# Tuning a nanobody against thiamine phosphate synthase

The target was thiamine phosphate synthase from Aquirufa.

Target sequence: MRKEMLGGIYLILDITMDKVELLNKLNEIIQEEIAAVQIWDNFQLDDTKLELIQEIIQMCHQNGIPVLINNQWELLGLTQLDGVHWDKIPADIQKIQQACSQDILWGITSNNDLSVVQEAKKNGFDYISFCSMFPSSTANSCDLVRFDVVQAASEMTSIPIYLAGGIKPENLDLLNELPYTGIALVSGIMSSDQPREAIKKYQLNIKK

Starting nanobody, numbered sequentially rather than by an antibody scheme: EVQLVESGGGLVQAGGSLRLSCVASGIIISLYAIAWYRQPPGNERDWVATIFRKSIAYADSVKGRFTVSRDNAKNTLYLQMNSLEPEDTATYYCWDQDNNIWGQGTLVTVSS

Here is the predicted structure of the unmutated complex.
């Protein structure tokens, strides 16, 4: 399984969504070139959810797309997940990393506190995601990230940077002034009745 | 320290034009993402446009009618509003996203 995170669109899935709708939309989306899929940790684990997660992984892996889990790193032992995206770096991150395959991808949400970038560098993280770049009803009360903080982070490290929160095709040109590897999206694609067309709108405006 | 002051609001007939100014002090306006927002009477603030470096983004409702420009020597952001409609009636604010500083606003009233 590949470890490298490619640029472009990083899709975040709410698996509490209707299963049939989710899988149908995901099947359309994975025909496009996307960087990764993340399963958001807003669910309670049971056998049904575990089966859904495994089905998502199988679909994505057939298209060469890595699948990450938000926070719930213990699922690495039950599934073929490719990585973990942390909302906050746990105090015992090094112990967790030592218990895992070296092929596991590690991601972290960052904000206006650049010490998060230094912690990501120290612990060998594979990417950093800044949230939120714009106001968003979906992101719900995330503090806005300053554009100069993103610029400063890019000067501190070569770790790939993803941008998230409130991103729409009409505001994406502003982000193209910043050095990023890709953008992370939740509702802009999965809420659409035509998710493949929604992805293409973002792809047309992503940094050339 | 950082201060944004809007001006140029007033009463205008539908179809008319108006230019708003946002004068900044305590920052160099060209280094930051600066936005125009508007608050219609009895409603929440709505995004209008944002400028960052060379890039400008507009809300769909104003695209083609409103133009943002910046005079770096005067440390001033402008909003040129053309083809005004009664629905454009609002208090217009400029906002420094990076420092989270709002101006006091300038009222624009568009009469039919």
């Amino acid at each position: 399984m590949r470890k490298e995170m490619l640029g472009g669109i990083y899709l975040i899935l709410d698996i509490t969504m209707d299963k049939v709708e989710l899988l149908n939309k995901l099947n359309e989306i994975i025909q496009e070139e996307i960087a990764a899929v993340q399963i958001w940790d807003n669910f309670q684990l049971d056998d049904t959810k575990l089966e859904l997660i495994q089905e998502i992984i199988q679909m994505c892996h057939q298209n060469g797309i890595p699948v990450l889990i938000n926070n719930q790193w213990e699922l690495l032992g039950l599934t073929q997940l490719d990585g973990v995206h942390w909302d906050k770096i746990p105090a015992d991150i090094q112990k967790i990393q030592q218990a895992c395959s070296q092929d596991i991808l590690w991601g972290i949400t960052s904000n206006n506190d650049l010490s998060v970038v230094q912690e990501a560098k120290k612990n060998g993280f594979d990417y950093i995601s800044f949230c939120s770049m714009f106001p968003s009803s979906t992101a719900n009360s995330c503090d806005l990230v300053r554009f100069d903080v993103v610029q400063a982070a890019s000067e501190m490290t070569s770790i790939p940077i993803y941008l998230a929160g409130g991103i729409k095709p009409e505001n994406l040109d502003l982000l193209n002034e910043l050095p990023y590897t890709g953008i992370a999206l939740v509702s802009g694609i999965m809420s659409s009745d035509q998710p493949r067309e929604a992805i293409k709108k973002y792809q047309l405006n992503i940094k050339k | 320290e950082v201060q944004l002051v809007e001006s140029g609001g007033g009463l205008v007939q539908a179809g008319g034009s108006l230019r708003l100014s946002c004068v900044a002090s305590g920052i160099i306006i060209s280094l930051y993402a600066i936005a125009w927002y508007r608050q219609p009477p009895g409603n929440e603030r709505d995004w209008v446009a944002t400028i960052f470096r060379k890039s400008i983004a507009y809300a769909d409702s104003v695209k083609g009618r409103f133009t943002v420009s910046r005079d770096n020597a005067k440390n001033t952001l402008y909003l040129q509003m053309n083809s005004l409609e009664p629905e454009d009636t609002a208090t217009y604010y400029c906002w420094d996203q990076d420092n989270n500083i709002w101006g006091q606003g300038t009222l624009v009233t568009v009469s039919s």

All structures and binding outcomes here were computed predictions, not measurements.

## Round 1: K54H and S55N

The bottom line on K54H with S55N, both in the binder's CDR2 loop, was poorer predicted binding. K54 had only grazed target E177, whereas S55 had rested against target L174 and E177, hydrogen bonding to the latter through both backbone and side chain.

The variant could not be placed confidently on the target. Losing the serine hydroxyl was a plausible cause, but neither substitution was tested alone. The starting design remained the incumbent.

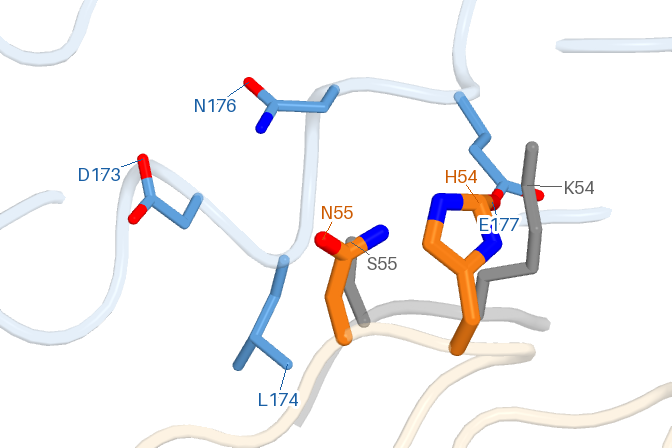
K54H and S55N, with old side chains in gray, new ones in orange, and target D173, L174, N176 and E177 in blue. The close-ups each come from a single predicted structure, whose polar contacts are dashed; only those that persist from model to model count as bonds in the text.

## Round 2: D98Y

D98Y, in CDR3, probably made a worse binder, according to the prediction. The aspartate had leaned on target R146 and hydrogen bonded to the backbone of target F147, despite the nearby negative charge of target D148. Tyrosine removed that repulsion but gave no reliable complex, suggesting that a bulky, neutral ring suited this polar spot poorly.

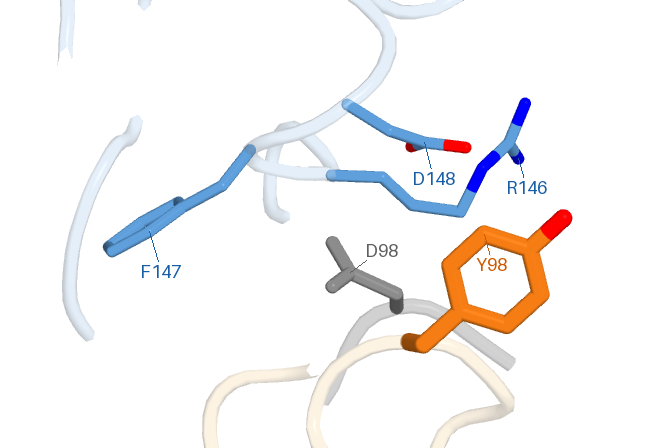
D98Y beside target R146, F147 and D148.

## Round 3: R53D

R53D, in CDR2, was predicted to be unfavorable for binding. Arginine had hydrogen bonded to target Q151 and to the backbone of target E177, while lying against that glutamate. With aspartate, the binder's placement became uncertain. A short acid would probably struggle to reach the same partners, and E177 could repel it.

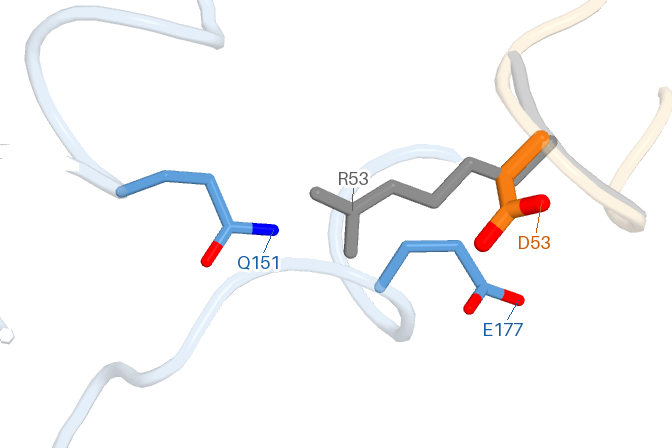
R53D with target Q151 and E177.

## Round 4: R53Y

The R53Y variant was expected to bind less tightly than the incumbent. Tyrosine offered bulk and a hydroxyl without a negative charge, yet no convincing pose emerged. Its rigid ring may have been unable to reproduce the flexible arginine's hydrogen bonds to target Q151 and E177.

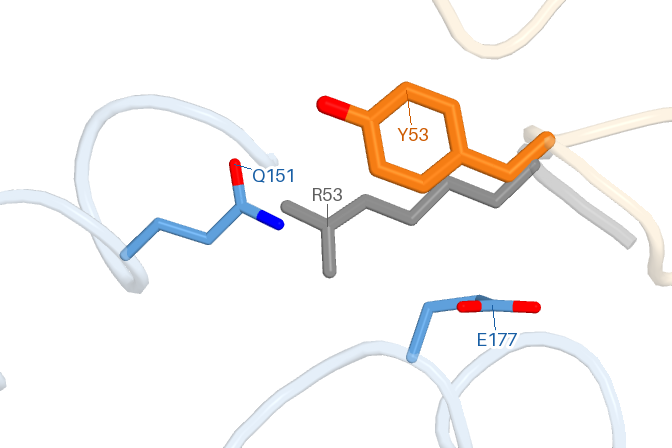
R53Y near target Q151 and E177.

## Round 5: T50I and S55P

For the binder carrying T50I and S55P in CDR2, modeled association was disfavored relative to the incumbent. Both original residues had touched target L174, and S55 had also hydrogen bonded to target E177.

The new complex was too uncertain to interpret. Proline lacks both a hydroxyl and a backbone NH, so it could have disrupted the bonds to E177, although the larger isoleucine might also have contributed.

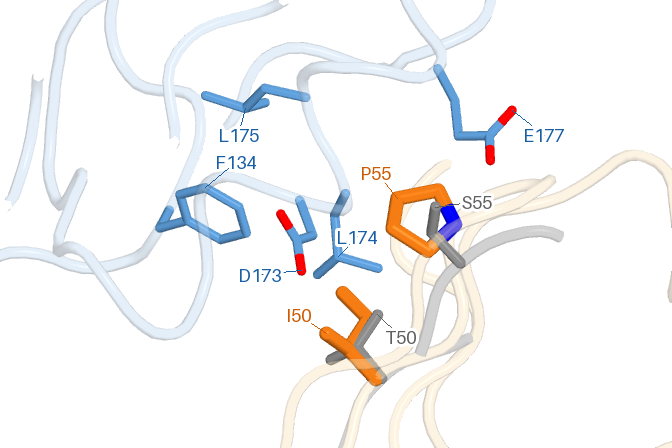
T50I and S55P laid onto the earlier design's pose, with target F134, D173, L174, L175 and E177.

## Round 6: R53Y and I56M

Pairing R53Y with I56M in CDR2 came down to poorer predicted binding. The arginine that had bonded to target Q151 and E177 was gone again, while I56 had only brushed target L174. No dependable pose resulted. Since R53Y had already fared worse alone, methionine evidently failed to rescue it.

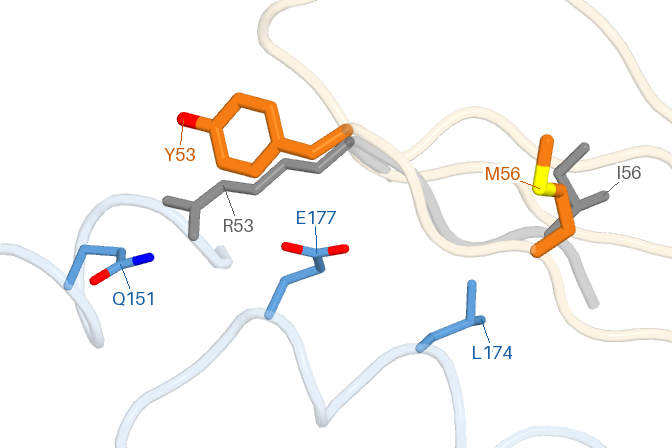
R53Y and I56M with target Q151, L174 and E177.

## Round 7: D98R

The CDR3 charge reversal D98R was modeled as a probably neutral change. Arginine gave up aspartate's hydrogen bond to the target F147 backbone, but formed a salt bridge with target D148 and bonded through its own backbone to target R146. Binder Q97 also switched its hydrogen bonding from the backbone of target M133 to those of V145 and F147.

Gains and losses may have canceled: with both R146 and D148 nearby on the target, either charge met a like-charged neighbor. The incumbent kept D98.

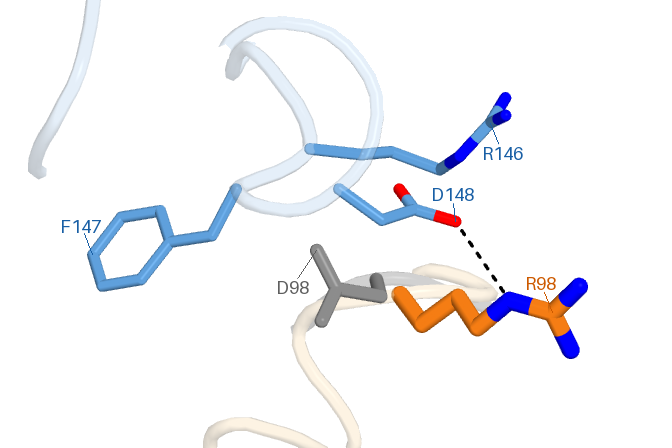
D98R among target R146, F147 and D148.

## Round 8: Q97L

Q97L, in CDR3, was computed to be unfavorable for binding. The incumbent's glutamine had hydrogen bonded to the backbone of target M133, in a loop. Leucine is similar in size, but its side chain cannot make that bond, which may explain why the variant found no well-defined position.

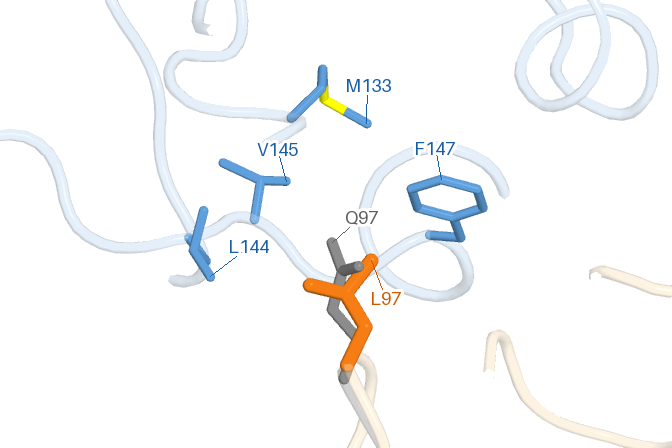
Q97L with target M133, L144, V145 and F147.

## Round 9: R53M

The R53M variant was predicted to hold the target less tightly than the incumbent. Methionine kept much of arginine's length and flexibility, yet yielded no trustworthy complex. Together with the aspartate and tyrosine results, this suggested that the position depended on arginine's positive, hydrogen-donating tip near target Q151 and E177.

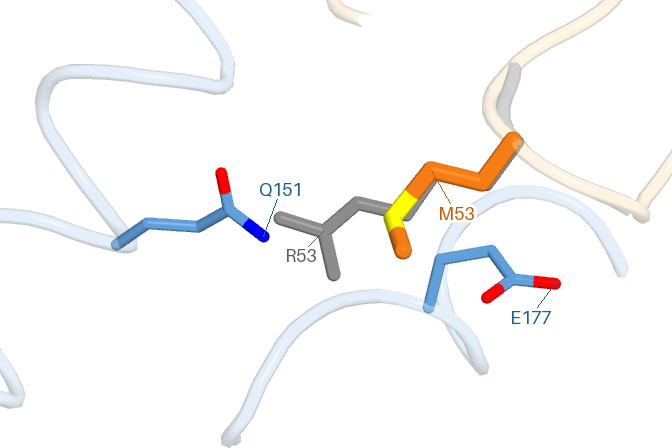
R53M alongside target Q151 and E177.

## Round 10: F52K and Y58N

With F52K and Y58N in CDR2, predicted association was less favorable than for the incumbent. F52 had nestled against target F147, E177 and L178, while Y58 had scarcely reached target E170.

The variant's pose was unresolved. Placing a charged lysine against a largely hydrophobic patch seemed the likelier problem, though the paired substitutions left that unproven.

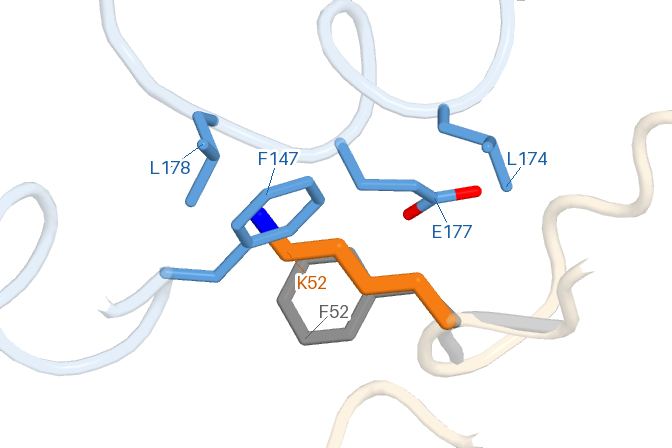
F52K laid onto the earlier design's pose, with target F147, L174, E177 and L178.

## Round 11: D98V

The verdict on D98V in CDR3 was poorer predicted binding. Valine's side chain could not replace aspartate's hydrogen bond to the target F147 backbone, and no credible pose appeared. With tyrosine also disfavored and arginine tolerated, this site beside target R146 and D148 seemed to prefer a charged residue.

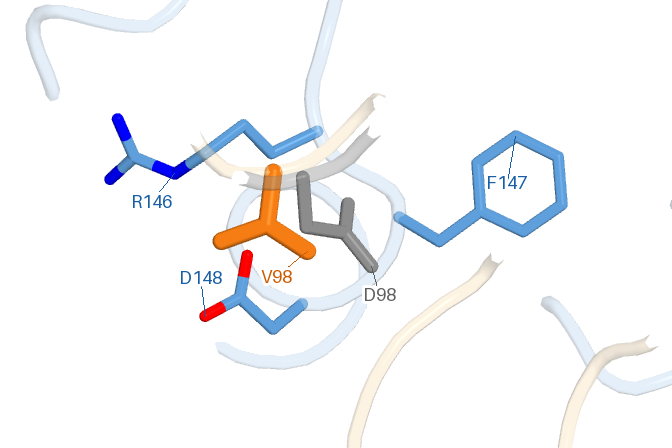
D98V next to target R146, F147 and D148.

## Round 12: S55T

S55T, in CDR2, probably made a better binder, judging by the prediction. Threonine preserved serine's hydrogen bonds to target E177 and its packing against L174 and E177, while adding contact with target D173.

The extra methyl group likely filled a little more space along this target helix without sacrificing the hydroxyl. The S55T variant became the incumbent.

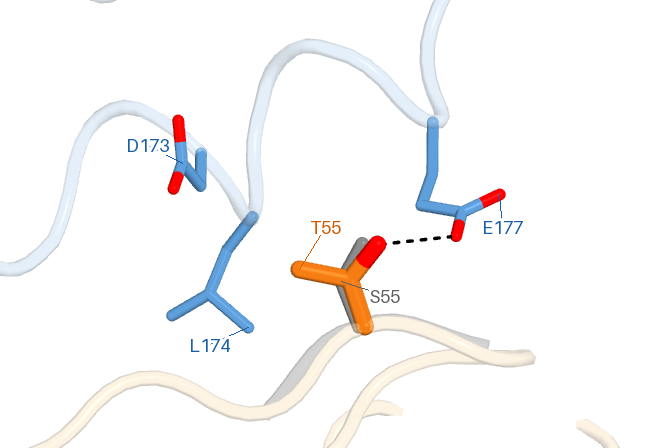
S55T against target D173, L174 and E177.

## Round 13: T50W

T50W, in CDR2, was predicted to be strongly unfavorable for binding. The compact threonine had sat against target L174, but with tryptophan the binder could not be positioned reliably. Although leucine is ordinarily a good partner for an aromatic ring, there was probably too little room for one so large.

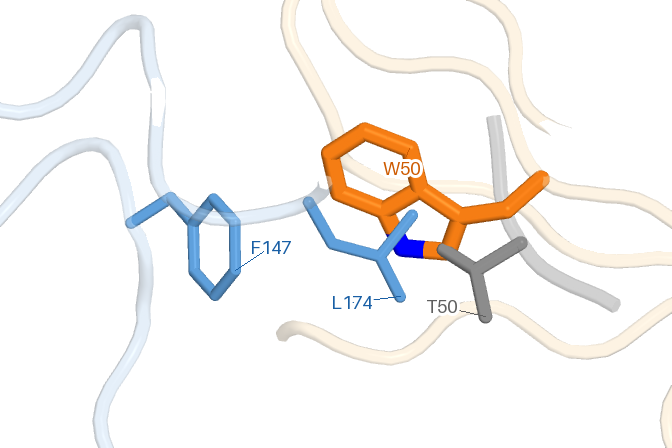
T50W with target F147 and L174.

## Round 14: F52L

The CDR2 variant F52L was expected to bind far less tightly than the incumbent. Phenylalanine's contacts with target F147, E177 and L178 gave way to an uncertain pose. Leucine retained the hydrophobic character, so the loss pointed to a need for the ring's size or flat shape.

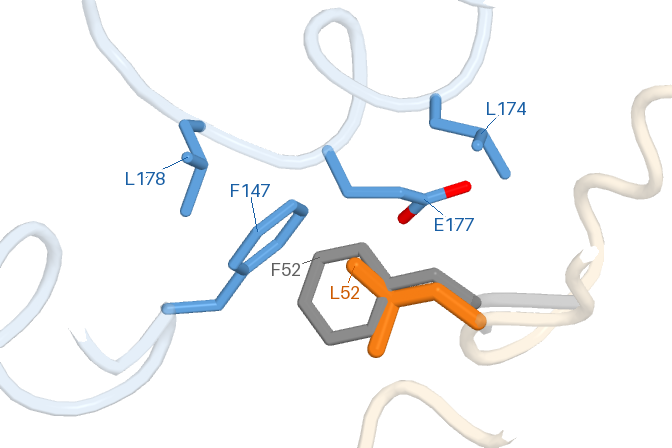
F52L near target F147, L174, E177 and L178.

## Round 15: K54E and Y58S

For the binder carrying K54E and Y58S in CDR2, computed association was favored over the incumbent. By this stage K54 hydrogen bonded to target E177 through its backbone, and glutamate did the same. Serine, like the tyrosine before it, only skimmed target E170.

These unchanged contacts did not explain the gain, and neither substitution could be credited alone. Both joined S55T in the new incumbent.

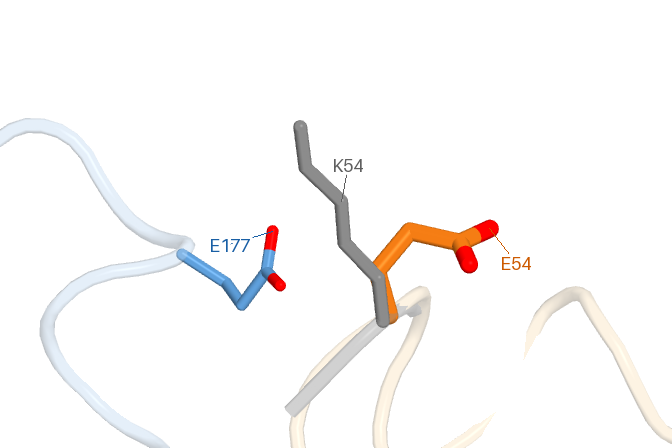
K54E beside target E177.

## Round 16: F52M

The upshot of F52M in CDR2 was much poorer predicted binding. Flexible methionine can adapt to many hydrophobic surfaces, but it produced no convincing replacement for phenylalanine's fit against target F147, E177 and L178. As with leucine, the missing aromatic ring was the likely reason.

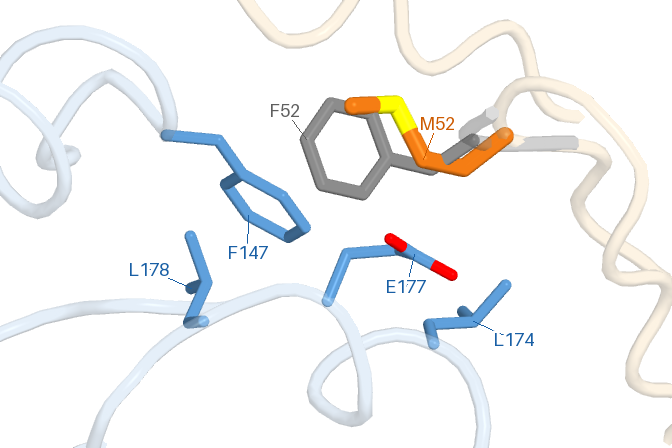
F52M with target F147, L174, E177 and L178.

## Round 17: A33P

A33P, in CDR1, probably made a far better binder, as modeled. Proline lay against target F147, just as alanine had. Elsewhere, binder D98 gained packing against F147 and a hydrogen bond to the backbone of target D148.

Proline's ring may have offered F147 more nonpolar surface while stiffening the binder's backbone, helping CDR3 settle closer. A33P was carried into the incumbent.

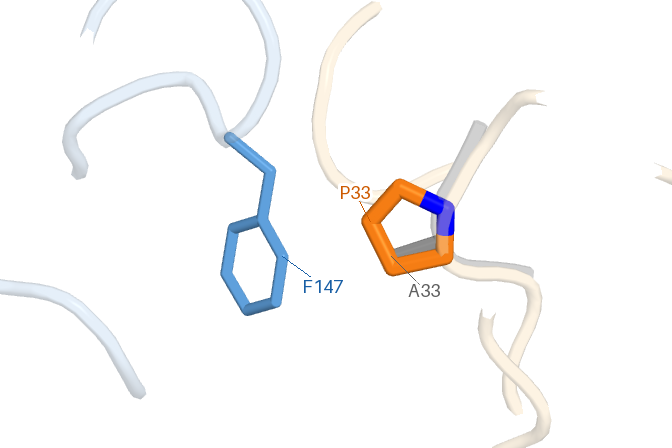
A33P against target F147.

## Round 18: W95F and N99D

Together, W95F and N99D in CDR3 were strongly unfavorable for predicted binding. Tryptophan had covered target P135 and L144, whereas the smaller phenylalanine reached only L144. Aspartate turned N99's hydrogen bond with target R146 into a salt bridge, and binder E54 lost its backbone bond to target E177.

The lost contacts may have outweighed the new charge pair, although neither substitution was isolated. The incumbent stayed.

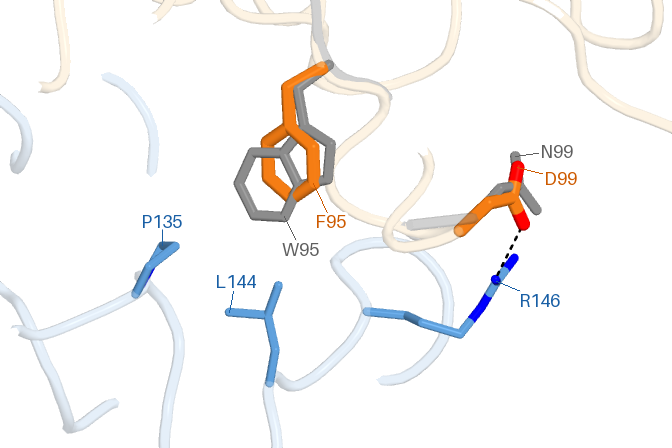
W95F and N99D with target P135, L144 and R146.

## What this target wants from a binder

The best design combined A33P, K54E, S55T and Y58S. It was predicted to bind far better than the starting nanobody, and its interface was modeled with confidence.

Final sequence: EVQLVESGGGLVQAGGSLRLSCVASGIIISLYPIAWYRQPPGNERDWVATIFRETIASADSVKGRFTVSRDNAKNTLYLQMNSLEPEDTATYYCWDQDNNIWGQGTLVTVSS

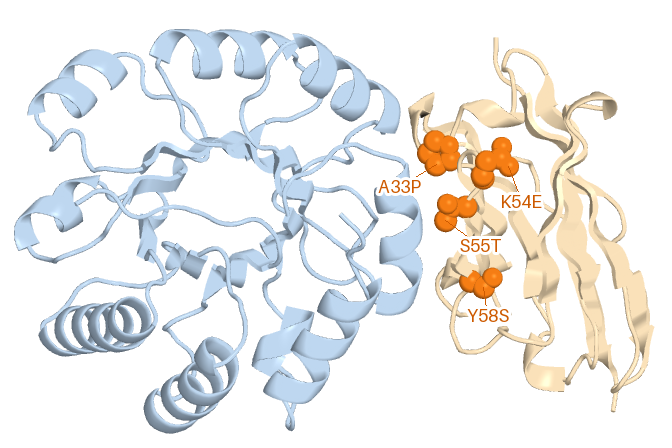
The final complex, with the target in pale blue, the binder in pale orange and side chains that differ from the start as orange spheres.

The predictions favored a closely fitted hydrophobic center over target F147, L174 and L178. On the binder, that meant proline at 33, an aromatic phenylalanine at 52 and a compact threonine at 50. Binder W95 extended the packing to target P135 and L144, while the untested framework residue W47 met target E170 and N171.

Around that center, they favored hydrogen bonding side chains, often directed at the target's backbone. Binder R53 and T55 engaged target E177, binder Q97 reached target M133, and either aspartate or arginine at binder position 98 suited target R146 and D148. Binder E54 and S58 were favored as a pair, for unclear reasons.

The predictions argued against removing the binder's ring at 52, crowding position 50 with tryptophan, replacing R53, putting hydrophobic residues at 97 or 98, or combining W95F with N99D. The gains traceable to single substitutions came from adding a little nonpolar bulk to small residues already touching the target, while preserving their existing contacts.